The target is pathogenesis-related protein 1C from tobacco, Nicotiana tabacum.

Target sequence: QNSQQDYLDAHNTARADVGVEPLTWDDQVAAYAQNYASQLAADCNLVHSHGQYGENLAWGSGDFLTAAKAVEMWVNEKQYYAHDSNTCAQGQVCGHYTQVVWRNSVRVGCARVQCNNGGYIVSCNYDPPGNVIGKSPY

Starting minibinder sequence: QKEKIKEIKKALAELVAALESGKGPGKDFESEESRKEFIKKLKKVVKDADGMTVEEFAEEVKKLEDDAGAYGAYNVMHFLRLLAPELKK

Co-folded model of the target and the binder:
């Protein structure tokens, strides 16, 4: 259950919940995600690529980290996100969620690779990138 | 059910192995001491899991999540955050 539609359905459910238009899949963005995640697979150190796209990364053990679960992990940050003030609860992280629902990101591409030392890494990249300092996702 | 505990126990055991490798999510800990202390706590939960109720196991997983966050290991924290709700399904 790791098809491009699985990634899209999970993202677009979260976007619809806040009135943001759906993402579409982009094969070039997905190829970027696949290539970078494959580079990380040797030790699965979750370091951002700092490339041209927005980027969400996730790690999980076993087969547990499916496409839907990775997106769920990111969307779960919503519980700590206050939209009215565009703030995240102290001690929490909200940047994965804000990227998922970033209105001006229109294309997404994702990849899931197995780590050499166990577990899986999921990378989703977003074009245009979100999480612009000083701006709200929607 | 006991099958759900078995599944999550396996995921936690794999997390132990990942953290002991010194690679991947283990690099997020604020110090080597915090990583080693967390591994000790994690191993105890894995060892004791078969003797727990689902509610007890979910509580222990939640404690591990909080500890990972306190140690700065946010990728581990986010992974653990998925596990306790699965025990309640």
């Amino acid at each position: 259950q790791n098809s491009q539609q699985d990634y899209l359905d999970a993202h677009n459910t979260a976007r619809a919940d806040v009135g943001v238009e759906p993402l579409t899949w982009d094969d070039q963005v997905a190829a970027y995600a696949q290539n970078y995640a494959s580079q990380l697979a040797a030790d699965c150190n979750l370091v951002h690529s700092h490339g041209q796209y927005g980027e969400n990364l996730a790690w999980g053990s076993g087969d547990f980290l499916t496409a839907a679960k990775a997106v769920e992990m990111w969307v779960n940050e919503k519980q700590y996100y206050a939209h009215d003030s565009n703030t995240c609860a102290q001690g929490q992280v909200c940047g994965h969620y804000t990227q998922v629902v970033w209105r001006n990101s229109v294309r997404v591409g994702c990849a899931r690779v197995q780590c050499n030392n166990g577990g899986y890494i999921v990378s989703c990249n977003y074009d245009p990138p979100g999480n612009v300092i000083g701006k709200s996702p929607y | 059910q006991k099958e759900k505990i078995k599944e999550i126990k396996k995921a936690l055991a794999e997390l132990v192995a990942a953290l002991e490798s010194g690679k991947g999510p283990g690099k997020d800990f604020e110090s080597e001491e915090s990583r080693k202390e967390f591994i000790k706590k994690l191993k105890k939960v894995v060892k004791d899991a078969d003797g727990m109720t689902v509610e007890e196991f979910a509580e222990e997983v939640k404690k591990l999540e909080d500890d990972a966050g306190a140690y700065g290991a946010y990728n581990v924290m986010h992974f653990l955050r998925l596990l306790a709700p699965e025990l309640k399904k």

Every structure and outcome described here is computed, and none is measured in the laboratory.

What does Arg81Lys, in the binder's fourth helix, do to the starting design? The variant is predicted to bind more weakly and is dropped. Arginine lies against target Tyr80 and hydrogen-bonds to target Gln92, whereas the shorter lysine only hydrogen-bonds to Tyr80. Losing the link to Gln92 may be the cost in this setting.

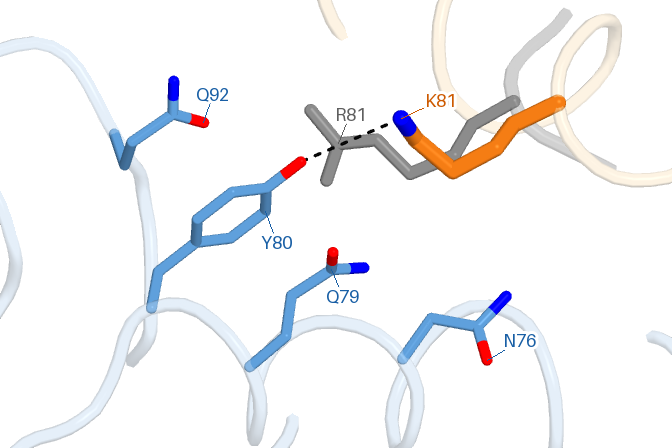
Arg81Lys, with the old side chain in gray, the new one in orange, and target residues, including Tyr80 and Gln92, in blue. Throughout, dashed lines are the polar contacts of just the one model drawn; the text follows the consensus of the predictions, so the two can differ.

How does the starting design fare with Lys23Asn, Lys27Gln, Phe79His and Glu86Tyr? It is predicted to bind far more weakly, so none is kept. Originally, the two loop lysines touch target Asp43 and Asn45, Glu86 forms a salt bridge with target Lys69, and Phe79 nestles among target Trp59, Gly60, Ser61, Phe64 and Met73. Polar histidine may suit that greasy patch poorly, but the variant cannot be placed reliably, and no one mutation can be blamed.

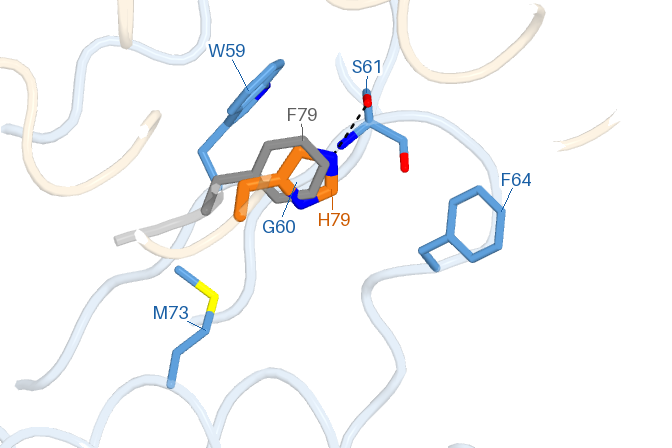
Phe79His with target Trp59, Phe64 and Met73.

What about Lys23Asp, Gly24Lys, Lys27Val and Arg81Met? This variant is also predicted to bind far more weakly and is discarded. Binder Lys23 and Gly24 both meet target Asp43, the glycine through a hydrogen bond between backbones. Aspartate could repel Asp43, and replacing glycine could strain the loop, but the new pose is too uncertain to confirm either idea.

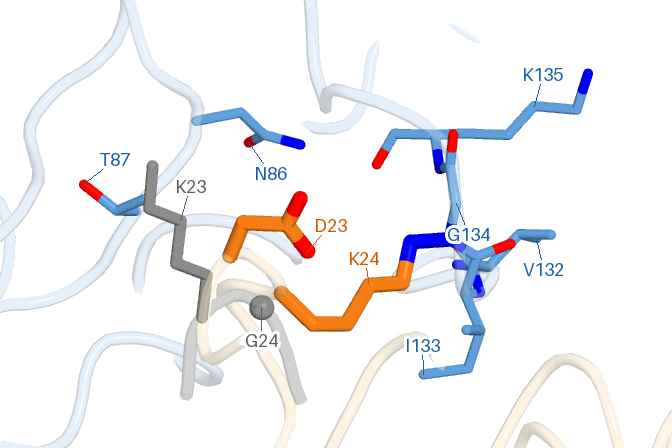
Gly24Lys and Lys23Asp, with the old binder laid onto the new pose, near target Asn86, Thr87, Ile133 and Lys135.

What follows from Glu14Asp in the binder's first helix? The variant is predicted to bind more tightly and becomes the best design so far. Glutamate hydrogen-bonds to the backbone of target Gly62, while aspartate rests against Ser61 and Gly62. Binder Glu7, Ile8 and Ala11 also gain contact with target Phe64, suggesting that a shorter side chain lets the helix settle closer.

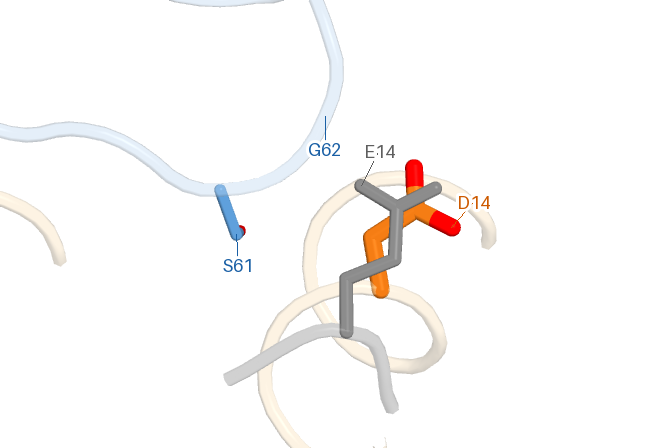
Glu14Asp beside target Ser61 and Gly62.

With Asp14 in place, what do Val54Ala, Glu55Lys, His78Gly and Arg81Lys do? Predicted binding is weaker, and they are left behind. Binder positions 54 and 55 make no lasting target contact, position 78 only grazes target Met73 either way, and Lys81 adds a hydrogen bond to target Tyr80. Binder Ile8 and Ala11 lose target Phe64, which may contribute, though the mutations' effects cannot be separated.

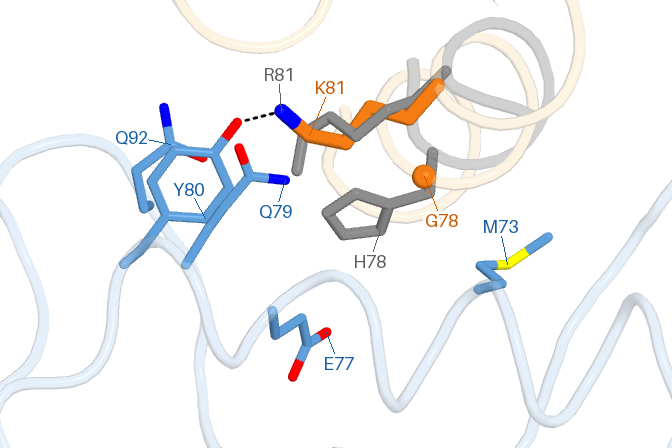
Arg81Lys and His78Gly with target Met73, Glu77, Tyr80 and Gln92.

How does the pair Asn75Tyr and Leu82Glu perform? The variant is predicted to bind far more weakly and is set aside. Binder Asn75 only brushes target Leu46, but Leu82 sits among target Phe64, Lys69, Glu72 and Met73. No dependable pose emerges afterward. Burying a negative charge near Glu72 is a plausible penalty, although the bulky tyrosine could also be responsible.

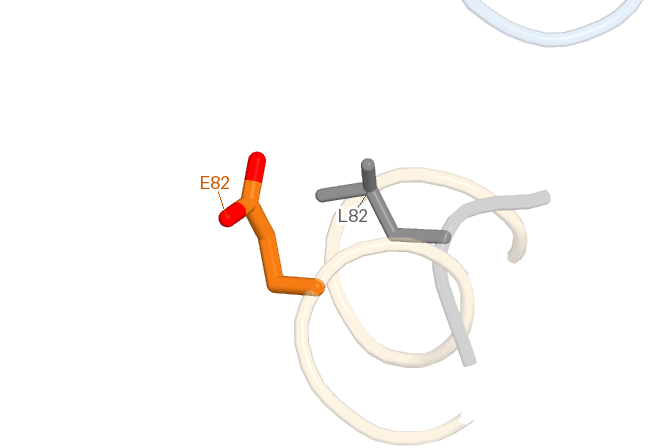
Leu82Glu, with the old binder laid onto the new pose and no target residue close enough to draw.

What happens with Lys23Thr, Phe79Tyr, Arg81Val and Glu86Tyr? Modelled binding is much weaker, so the best design so far stands. Thr23 and Tyr79 add hydrogen bonds to target Asn117 and Ser61, respectively, and Tyr86 adds one to target Glu72. However, Val81 loses target Tyr80, the salt bridge to target Lys69 disappears, and binder Glu7 and Ala11 leave target Phe64. The new bonds apparently fail to repay these losses.

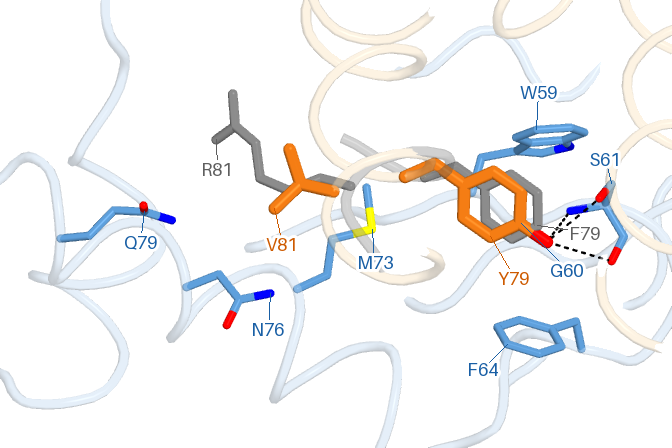
Phe79Tyr and Arg81Val with target Trp59, Ser61, Phe64, Met73 and Asn76.

What is the effect of Pro85Lys in the binder's fourth helix? The design is predicted to bind more tightly, and Lys85 is carried forward. Proline has no consistent target contact, whereas lysine reaches target Asn76. Lysine also restores the backbone NH that proline lacks, so a more regular helix may be part of the benefit.

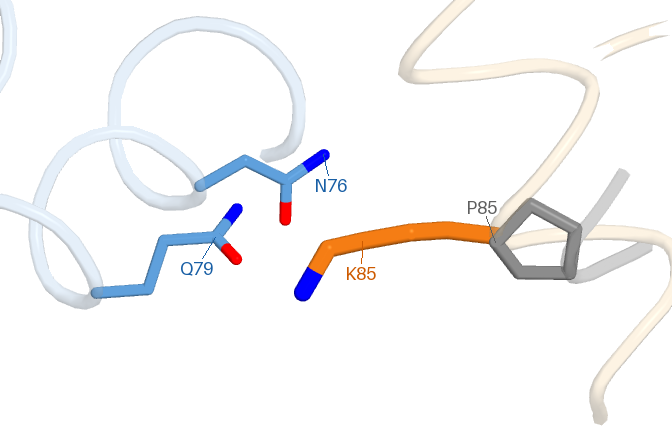
Pro85Lys near target Asn76 and Gln79.

What does Asp14Gly do on its own? Predicted binding is about the same, and aspartate stays. Glycine gives up the fit against target Ser61 and Gly62, merely skimming Ser61. Elsewhere, binder Ala11 loses target Phe64 while binder Ala18 and Phe79 gain target Asn117 and Trp59, so the changes may cancel.

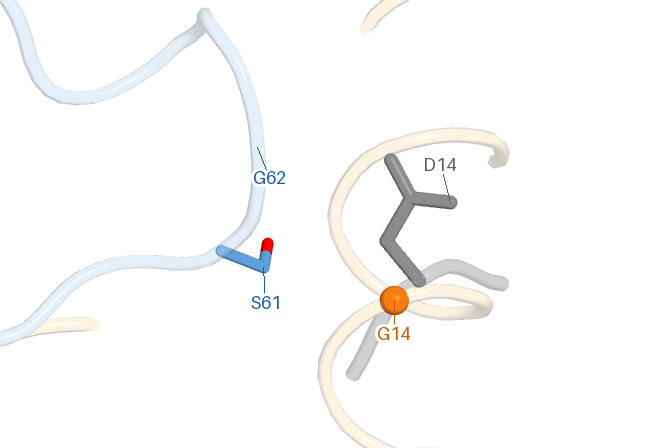
Asp14Gly beside target Ser61 and Gly62.

And if Asp14Gly comes with Ala11Leu, Gly22Lys and Tyr74His? This variant is predicted to bind more tightly, and all four mutations are kept. Leu11 retains alanine's backbone hydrogen bond to target Ser61 and offers target Phe64 a larger hydrophobic side chain. Where Tyr74 had no regular partner, His74 hydrogen-bonds to the backbone of target Gly91 and touches Gln92 and Val93. Lys22 makes no stable contact. Since Asp14Gly alone is neutral, the gain probably needs at least one of its companions.

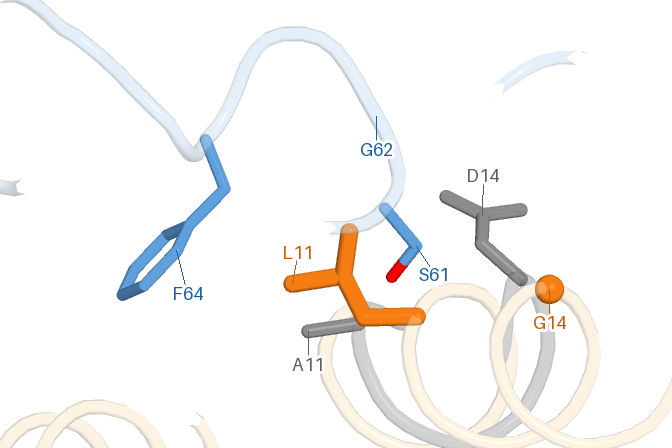
Ala11Leu and Asp14Gly with target Ser61, Gly62 and Phe64.

How do Gly69Leu, Met77Ala, His78Ala and Arg81Lys compare with the best design so far? They leave predicted binding essentially unchanged and are not adopted. Binder positions 69 and 77 make glancing contacts at most. Ala78 keeps target Met73 but loses Asn76 and Glu77, while Lys81 trades a hydrogen bond to target Tyr80 for contact with Asn76. A regained salt bridge between binder Glu86 and target Lys69 may help compensate.

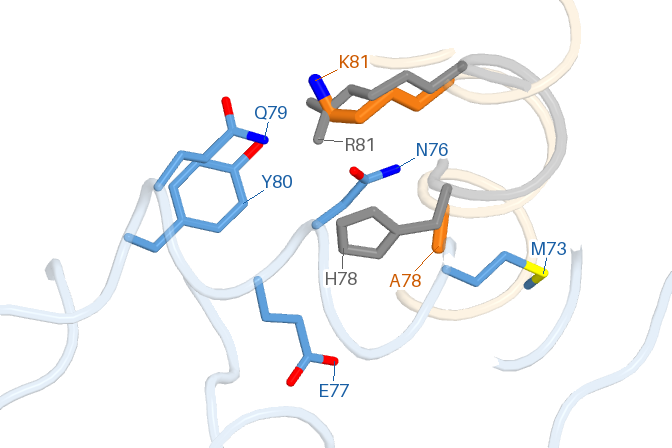
His78Ala and Arg81Lys with target Met73, Asn76, Glu77 and Tyr80.

What comes of reversing a binder loop charge with Glu30Lys? The variant is expected to bind about as tightly, and Glu30 remains. Neither side chain holds a contact with the target, which probably explains the tolerance, even though a few contacts shift elsewhere.

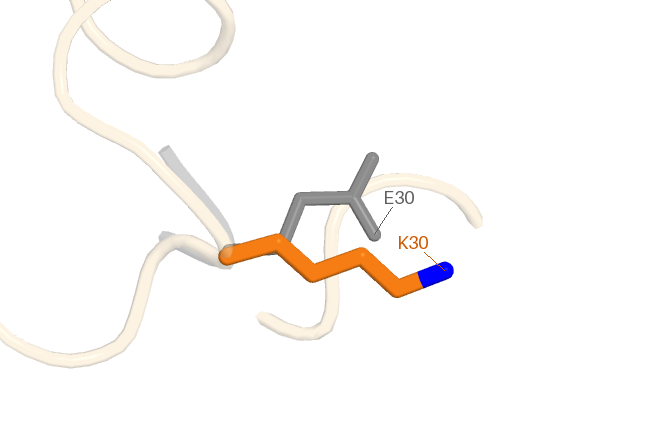
Glu30Lys, with no target residue close enough to draw.

How does the binder respond to Gly24Tyr? Computed binding hardly moves, so glycine is retained. Its backbone hydrogen bonds to target Asp43 and Asn45 give way to tyrosine lying against target Trp59, while binder Pro25 shifts from Trp59 to target Leu46. The loop seems to exchange one attachment for another of similar worth.

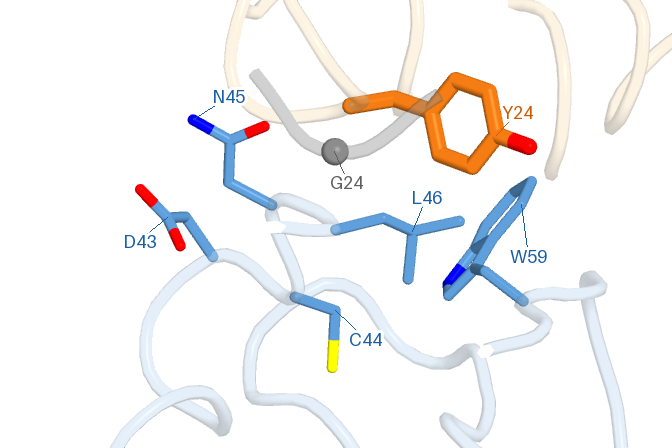
Gly24Tyr with target Asp43, Asn45, Leu46 and Trp59.

What do Ser21Ala and Met77Gly do together? The variant is predicted to bind slightly more tightly and becomes the best design so far. Binder position 21 has no persistent contact before or after, and Gly77 loses methionine's faint touch on target Tyr80 and Gln92. Any benefit looks indirect: binder Lys22 gains a backbone hydrogen bond to target Asn45, and binder His78 bonds to target Glu77, although binder His74 loses its bond to target Gly91.

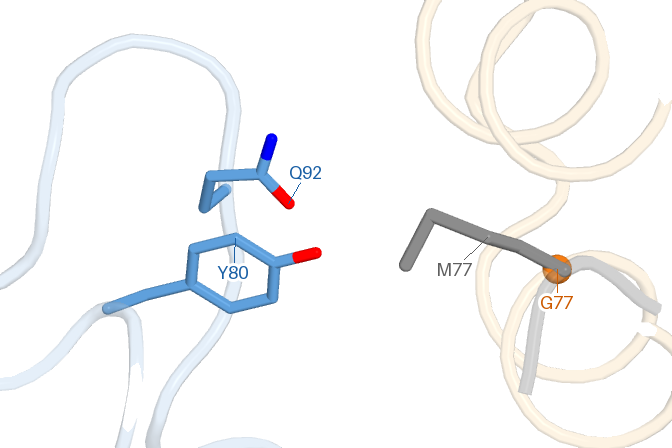
Met77Gly near target Tyr80 and Gln92.

Where do Pro25Val and Glu86Tyr take the design? It is predicted to bind more weakly, and neither is kept. Binder positions 25 and 86 still touch target Trp59 and Phe64, respectively. However, binder Lys22 and Lys27 lose target Asn45, and binder Asn75 loses its hydrogen bond to the Trp59 backbone. Proline may help shape the loop, but the tyrosine could equally be at fault.

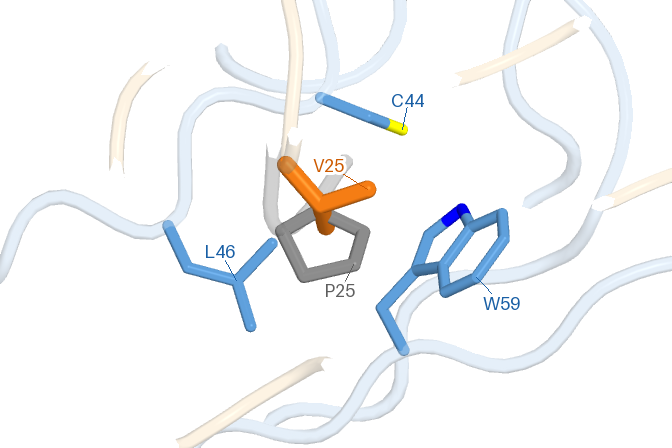
Pro25Val with target Cys44, Leu46 and Trp59.

What does Arg81Asn do? Predicted binding stays level, and arginine remains. By now Arg81 leans on target Asn76 instead of Tyr80 and Gln92, and the shorter asparagine just reaches Asn76. With the original contacts already gone, there may be little to lose here.

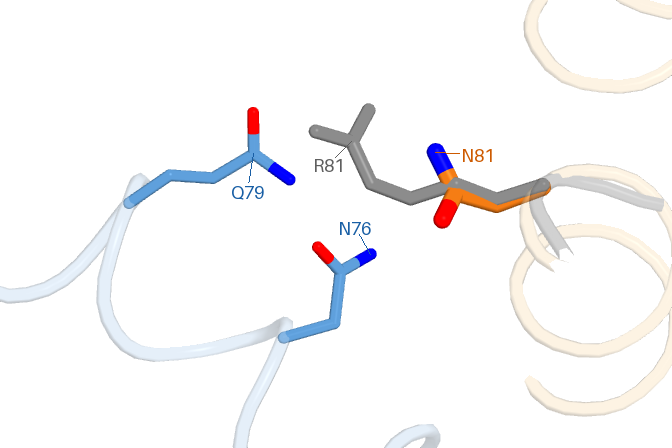
Arg81Asn near target Asn76 and Gln79.

How does His78Leu fare? It is predicted to bind about equally well and is not taken up. Leucine preserves the contacts with target Met73 and Glu77 but cannot make histidine's hydrogen bond to Glu77. Binder His74 picks up a bond to that glutamate, possibly making up the difference.

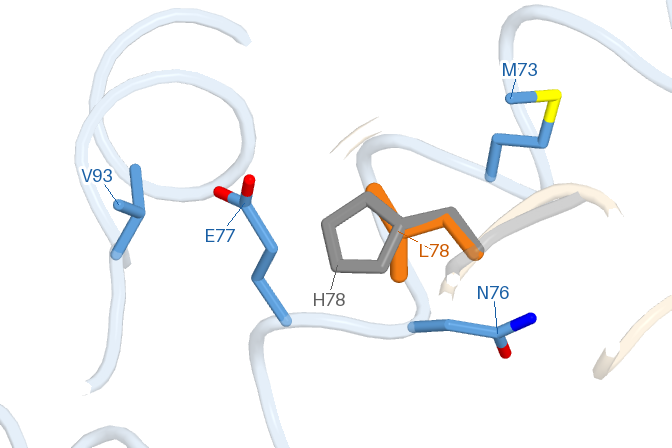
His78Leu with target Met73, Asn76, Glu77 and Val93.

The best design overall carries Ala11Leu, Glu14Gly, Ser21Ala, Gly22Lys, Tyr74His, Met77Gly and Pro85Lys. It is predicted to bind far more tightly than the starting design, and its interface is modelled with confidence.

Final sequence: QKEKIKEIKKLLAGLVAALEAKKGPGKDFESEESRKEFIKKLKKVVKDADGMTVEEFAEEVKKLEDDAGAYGAHNVGHFLRLLAKELKK

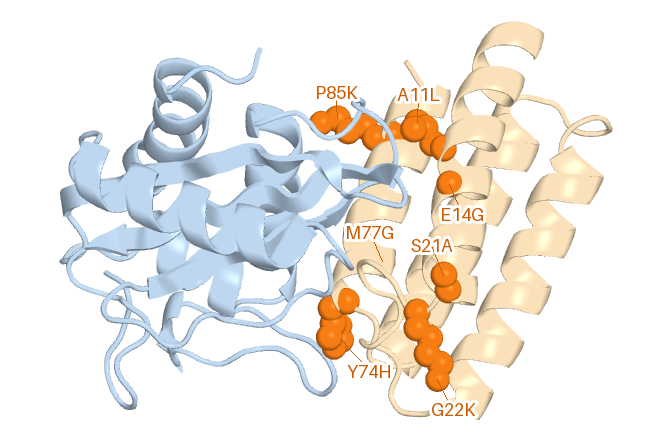
The whole final complex, with the target in pale blue, the binder in pale orange, and side chains that differ from the start as orange spheres.

The predictions favor a binder that covers target Trp59, Phe64 and Met73 with hydrophobic side chains. Binder Phe79, Leu82 and Leu83 form the center, Leu11 adds to the cover on Phe64, and Leu15, Ala18 and Pro25 lie against Trp59. Around this core, the backbone of binder residues 22 and 24 hydrogen-bonds to the target loop bearing Asp43 and Asn45, and binder Asn75 bonds to the Trp59 backbone.

They also favor a short residue, aspartate or glycine, at binder position 14, and lysine over proline at 85, where it ultimately forms a salt bridge with target Glu72. Leu11 and His74 are supported only as part of a group. Binder positions 24, 30, 78 and 81 tolerate some substitutions, although arginine is preferred to lysine at 81 in the starting design.

The changes to avoid are more polar side chains at binder positions 79 and 82, tyrosine at 86, and several simultaneous mutations in the loop from 23 to 27. Each appears only in variants predicted to bind more weakly, but always alongside other mutations, so its individual cost remains uncertain.